# A nanobody against a dinitrogenase iron-molybdenum cofactor biosynthesis protein

The target was the dinitrogenase iron-molybdenum cofactor biosynthesis protein from Eubacteriales.

Target sequence: MKIAIPSEGKELGSPVCRFFGRTSFFIIADTDTLEFQVLDNDASAAQGGAGVKAAQTVADSGVQAVVTFHCGENAAEVLEGADIKLYKAVAGTIAELIEKYKNGVLQELTEIHPGYHDHG

Starting nanobody, numbered sequentially rather than by an antibody scheme: QVQLVESGGGLVQPGGSLRLSCAASGIILSDYYPGWYRQAPGKQRELVARSVTDSYSEYADSVKGRFTISRDNDKSTVYLQMNSLKPEDTAVYYCNILPKRAGPEWSSTSWGQGTQVTVSS

The two are predicted to dock like this:
């Protein structure tokens, strides 16, 4: 199963980034093998619509879930339209969040921000 | 080129202990997350242990509390300490390594040839 997590760095030991649309990186990980790729997030420099652009990049990667602290309304619509489930991140490393996801202990992300441009 | 060579397997009685070693050459081990997998006859290969950060290692539920992964970066060697062994632990054990960093391409693991562990009276 593949999941996406906004990341401050390019390692599984990197901290989870608090921003969805403005994160520098997304880590796309296979939860069974821990094999992963790192996507540079071009939306981080966008003047508007960063959350939607980031959501489209994540949706194109073929993940089934996103683990994030925050997600704007328009970004959430893109992800949910692609049948991608949203889960609430907690502070920690990417590796720690992958384990929490696998163990089913992460809450569904229910607080969707009204995102009209660069909220993420 | 990466080479992983497992050793330390063998025959042991239930309740016994073994320490597996994996000599890793052609790499700087500190740039990788080491892991151990096992495969019993007729079963799929399963993760046994993986070291991911300084404070976090992942273990299969069936081995938690009994097995410990460790490493010595200077000797380029990965270890699996196996205590309180059970007949169900009988399998070929494989060392693998996963790069700590990746780019736009998917990371890939490298595998050793395996070492047999047999737990029997």
């Amino acid at each position: 199963m593949k999941i996406a997590i906004p990341s401050e760095g390019k390692e599984l030991g990197s901290p989870v980034c608090r921003f969805f649309g403005r994160t520098s990186f997304f880590i796309i990980a296979d939860t069974d093998t821990l094999e992963f790729q790192v996507l540079d997030n071009d939306a981080s420099a966008a003047q508007g619509g960063a959350g939607v652009k980031a959501a489209q990049t994540v949706a194109d990667s073929g993940v089934q879930a996103v683990v994030t602290f925050h997600c704007g309304e328009n970004a959430a619509e893109v992800l949910e339209g692609a049948d991608i489930k949203l889960y609430k991140a907690v502070a920690g490393t990417i590796a720690e969040l992958i384990e929490k996801y696998k163990n089913g202990v992460l809450q569904e992300l229910t607080e969707i921000h009204p995102g009209y441009h660069d909220h993420g | 080129q990466v080479q992983l060579v497992e050793s330390g397997g063998g025959l042991v009685q239930p309740g016994g202990s073994l320490r597996l070693s994996c000599a890793a050459s052609g790499i700087i081990l500190s740039d990788y997350y080491p892991g151990w997998y096992r495969q019993a006859p007729g079963k799929q290969r399963e993760l046994v242990a993986r070291s991911v950060t300084d404070s976090y290692s992942e273990y299969a539920d069936s081995v938690k509390g009994r097995f410990t992964i460790s490493r010595d970066n200077d000797k380029s060697t990965v270890y699996l300490q196996m205590n309180s062994l059970k007949p169900e632990d009988t399998a070929v054990y494989y060392c693998n390594i996963l790069p700590k960093r990746a780019g736009p391409e998917w990371s890939s693991t490298s595998w050793g040839q395996g070492t047999q562990v047999t737990v029997s009276s």

All structures and effects described here were predicted by computation, and none was measured experimentally.

## CDR2 and CDR3 beside the target's glutamates

Relative to the starting design, the first incumbent, mutating binder Tyr56 to Met was predicted to leave complex formation essentially unaffected. This CDR2 tyrosine had rested against Ala95 and Glu99 of a target helix. Methionine lay against Ala95 and Glu96 instead, apparently an even trade, while binder Glu58 came near the like charge of target Glu99. The mutation was not kept.

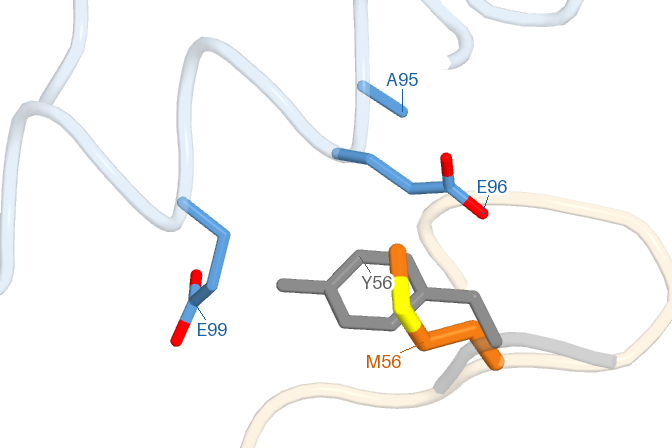
Binder Tyr56 (gray) to Met (orange), with target Ala95, Glu96 and Glu99 in blue. The close-ups each come from a single predicted structure, whose polar contacts are dashed; the text counts only contacts that most of the models share.

The mutant combining Tyr56 to His with Arg101 to His, in CDR3, roughly kept its predicted affinity and was not adopted. His56 only grazed target Glu99, and His101 stayed against target Glu11 with a hydrogen bond in place of the salt bridge. Neither original side chain appeared indispensable.

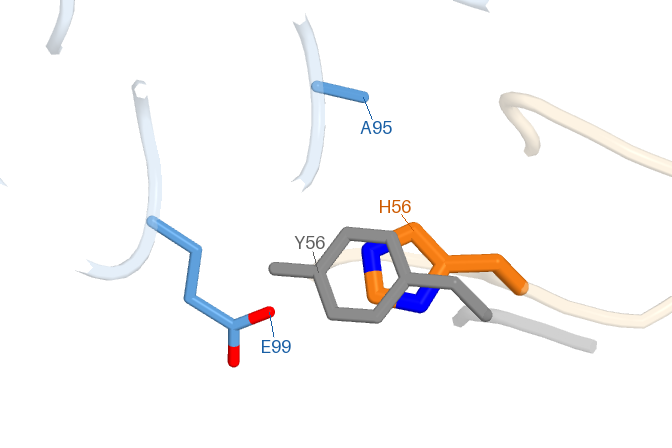
Binder Tyr56 to His, beside target Ala95 and Glu99.

## CDR3 along the target strand

Applied to the incumbent, Pro104 to Leu was predicted to be highly detrimental to binding. The proline's backbone had formed a hydrogen bond with Gln37, on a target strand. The mutant could not be placed reliably on the target, so no new contacts explained the loss.

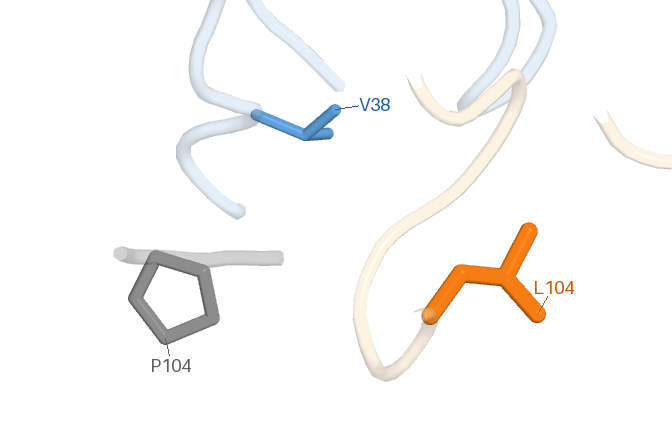
Binder Pro104 to Leu, overlaid on the earlier pose near target Val38.

For Pro104 to Gly, the computed binding outlook was strongly negative, again without a dependable pose. Glycine may have loosened the backbone that bonded to target Gln37, although this did not establish that only proline could serve.

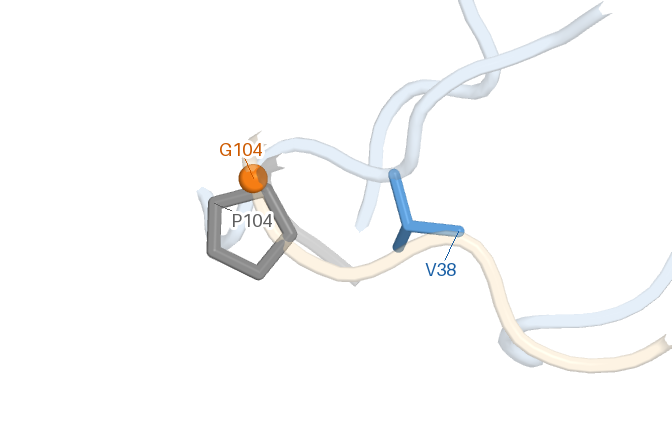
Binder Pro104 to Gly, near target Val38.

## The target's loop and helix

Next to the incumbent, the Tyr33 to Phe mutant was predicted to bind far worse. This CDR1 tyrosine had leaned on target Leu12 and hydrogen-bonded to the backbone of target Gly13. Removing just its hydroxyl left the binding mode uncertain, suggesting that this group anchored the ring to the target loop.

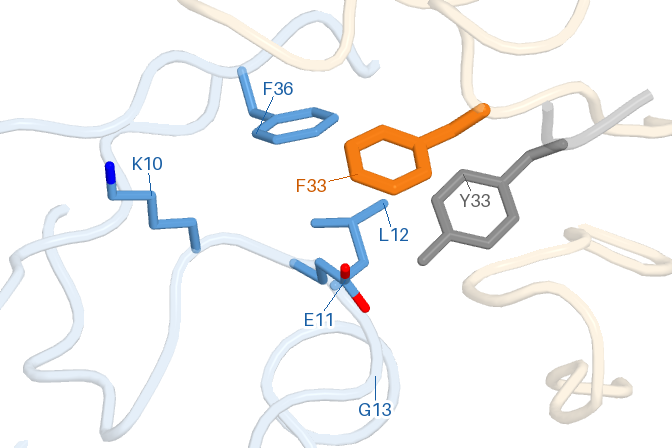
Binder Tyr33 to Phe, with target Leu12, Gly13 and Phe36.

Compared with the incumbent, Tyr56 to Lys seemed in the model to disfavor complex formation severely. The packing against target Ala95 and Glu99 gave way to no trustworthy arrangement. Nearby glutamates might have been expected to welcome a positive charge, but lysine perhaps suited the nonpolar surface at Ala95 poorly.

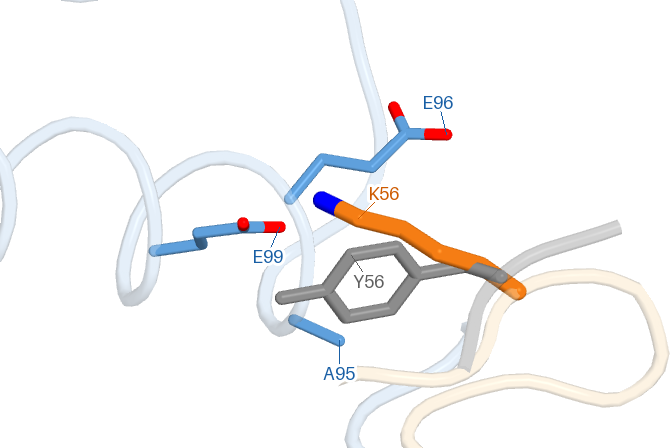
Binder Tyr56 to Lys, overlaid on the earlier pose beside target Ala95, Glu96 and Glu99.

The Arg101 to Lys mutant retained about the same modelled affinity and was set aside. Lysine still lay against target Glu11 but lacked arginine's salt bridge, a further sign that this ion pair contributed little.

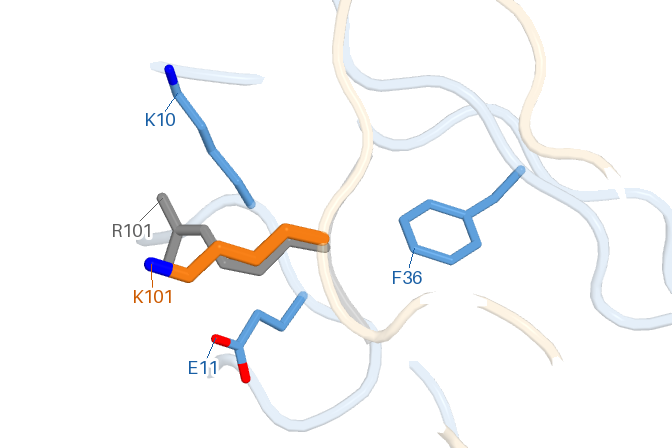
Binder Arg101 to Lys, with target Lys10, Glu11 and Phe36.

## The CDR3 backbone

Introduced into the incumbent, Gly103 to Ala was predicted to be very harmful to binding. Glycine had shared a main-chain hydrogen bond with target Val38, and one added methyl group left no reliable pose. The position probably required either glycine's small size or its unusual range of backbone angles.

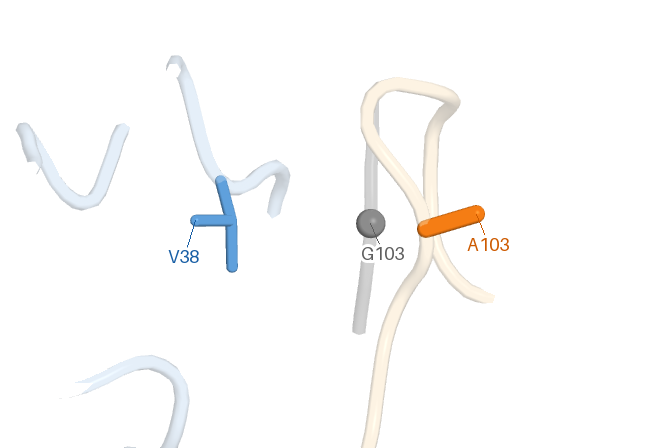
Binder Gly103 to Ala, beside target Val38.

With Ser107 to Gly, the predicted outlook for binding was neutral, and the starting design remained the incumbent. Serine had bonded to the backbone of target Phe36 through both its main chain and its hydroxyl. Glycine preserved the main-chain bond, which apparently sufficed.

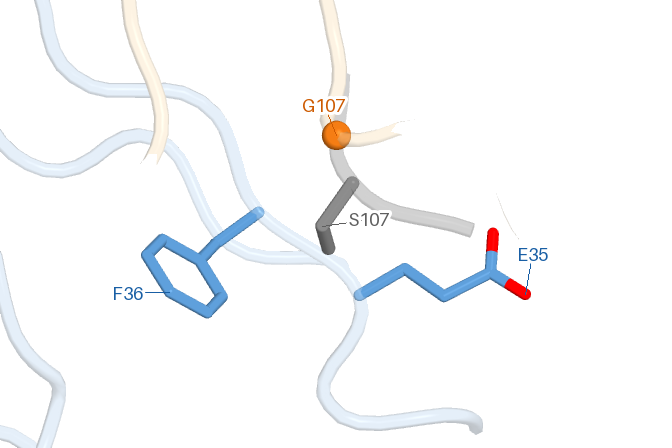
Binder Ser107 to Gly, with target Glu35 and Phe36.

Set against the incumbent, the Pro99 to Ser mutant was predicted to bind better, and it became the new incumbent. Both residues merely brushed target Phe36. Elsewhere, binder Ser107 settled against that phenylalanine, while binder Arg101 lost its packing and salt bridge with target Glu11. The local contacts did not explain the gain, which may have come from a rearrangement of CDR3.

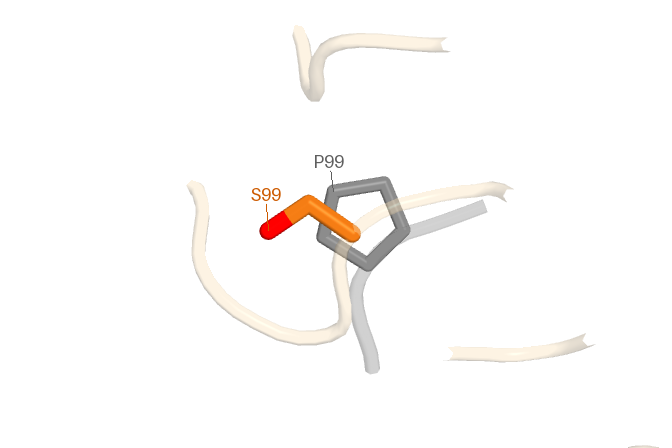
Binder Pro99 to Ser, with no target residue near enough to draw.

Relative to this Ser99 incumbent, Ala102 to Pro together with Gly103 to Leu was predicted to disfavor complex formation strongly. Ala102 had touched target Phe36 and Gly103 had bonded to target Val38, but the mutant found no convincing placement. Losing glycine could have been enough, given the earlier alanine result, though the proline's share was unknown.

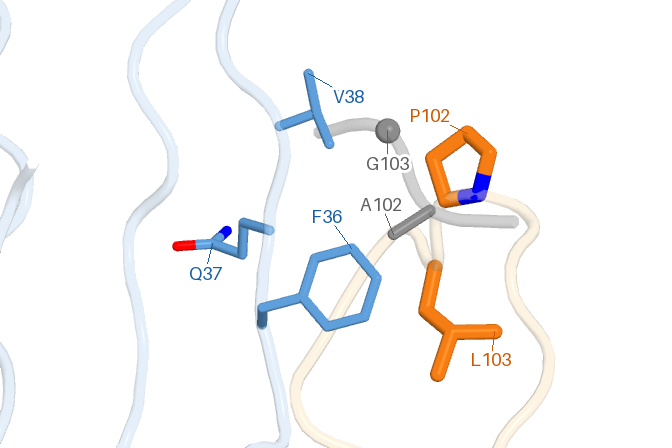
Binder Ala102 to Pro and Gly103 to Leu, overlaid on the earlier pose with target Phe36, Gln37 and Val38.

## Side chains facing the helix and strand

The Tyr56 to Leu mutant lost predicted affinity. In the incumbent, tyrosine covered target Ala95 and Glu96 and hydrogen-bonded to Glu99, whereas leucine met target Thr93 and Glu96. Binder Glu58 also moved against target Ala95 and lost its salt bridge with target Lys102. Since methionine had been tolerated earlier, leucine's branched shape was a likelier cause than the missing ring or hydroxyl.

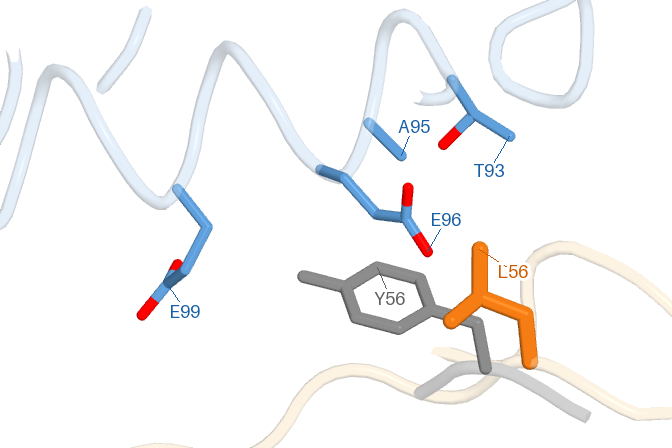
Binder Tyr56 to Leu, with target Thr93, Ala95, Glu96 and Glu99.

Applied to the same incumbent, Pro104 to Tyr was predicted to be neutral for binding and was not carried forward. Tyrosine kept the backbone bond to target Gln37 and added packing against target Leu39, which perhaps offset the loss of proline. Leucine and glycine had been tried before Ser99 was present, so the altered loop might also have mattered.

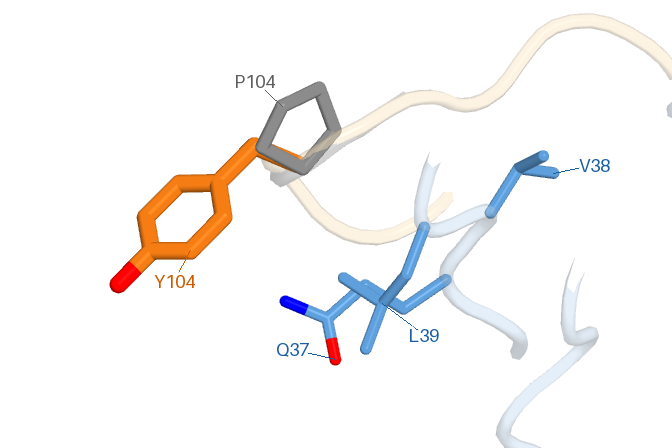
Binder Pro104 to Tyr, with target Gln37, Val38 and Leu39.

For Tyr56 to Phe combined with Ser107 to Ala, the computed binding outlook was positive, and both mutations joined Ser99 in the incumbent. Phe56 gave up the hydrogen bond to target Glu99 but lay across Ala95, Glu96 and Glu99. Ala107 lost the hydroxyl's bond to target Phe36 while keeping the main-chain bond and packing. Either hydroxyl may have cost more to strip of water than its bond repaid, but neither mutation could be credited alone.

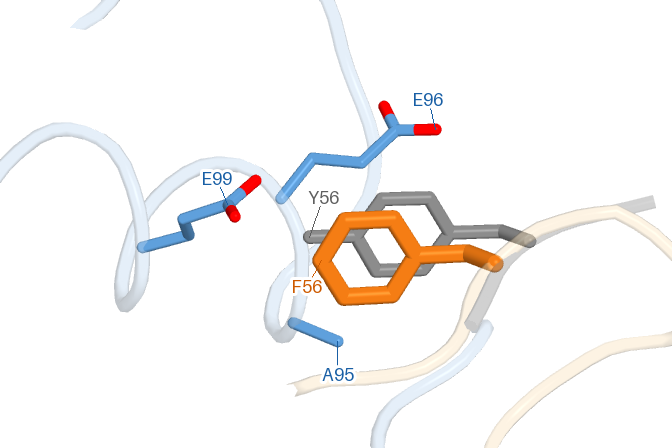
Binder Tyr56 to Phe, beside target Ala95, Glu96 and Glu99.

## The surface around target Leu34

Next to that incumbent, the mutant pairing Gly103 to Ser with Thr109 to His, both in CDR3, bound far worse in the model. Ser103 lost the main-chain bond to target Val38 and scarcely reached it. His109 kept threonine's contact with target Glu35, adding packing against Leu34 and a bond to the Thr33 backbone. Binder Arg50 lost those same two contacts, and binder Glu58 left target Leu34. Histidine may have displaced them, but its effect could not be separated from the loss of glycine.

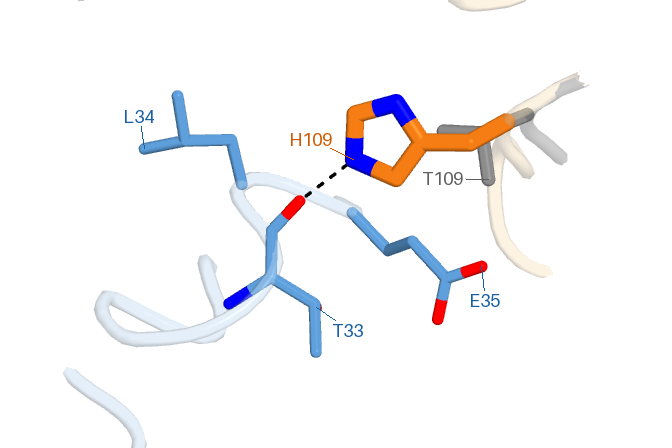
Binder Thr109 to His, with the old binder overlaid on the new pose near target Thr33, Leu34 and Glu35.

Relative to the incumbent, Glu58 to Val was predicted to favor complex formation greatly, and it was kept. This CDR2 glutamate had touched target Leu34 and formed a salt bridge with target Lys102, but it also sat near the negative charge of target Glu99. Valine gave up the bridge and nestled against both Leu34 and Glu99. Relief of repulsion and compact nonpolar packing plausibly outweighed the lost ion pair.

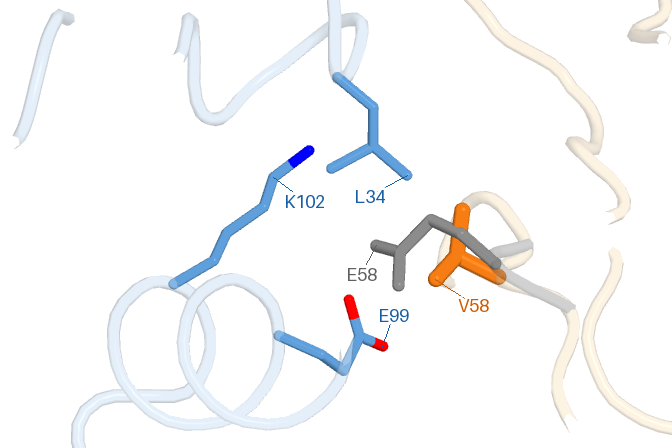
Binder Glu58 to Val, with target Leu34, Glu99 and Lys102.

## The interface as a whole

The best design overall carried Tyr56 to Phe, Glu58 to Val, Pro99 to Ser and Ser107 to Ala. It was predicted to bind far better than the starting nanobody, with a confidently modelled interface.

Final sequence: QVQLVESGGGLVQPGGSLRLSCAASGIILSDYYPGWYRQAPGKQRELVARSVTDSFSVYADSVKGRFTISRDNDKSTVYLQMNSLKPEDTAVYYCNILSKRAGPEWASTSWGQGTQVTVSS

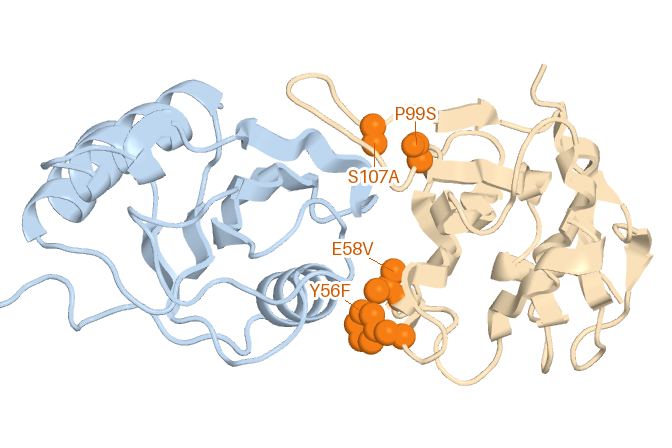
The final complex, with the target pale blue, the binder pale orange and the mutated side chains as orange spheres.

The predictions favored a CDR3 whose backbone paired with the target strand at Phe36 and Val38. That meant glycine at binder position 103 and a small residue at 107, with no need for a hydroxyl. Serine was preferred to proline at 99, while proline or tyrosine served at 104. Binder Trp106, never mutated, spread across target Lys2, Ile28, Ala29 and Glu35 through Gln37.

Beyond the strand, the models favored binder Tyr33 with its hydroxyl at the target loop, an uncharged ring at 56 over the helix, and a compact nonpolar residue at 58 between target Leu34 and Glu99. They argued against enlarging binder Gly103, placing leucine or glycine at 104, putting lysine or leucine at 56, or leaving glutamate at 58. The original salt bridges from binder positions 58 and 101 both appeared expendable.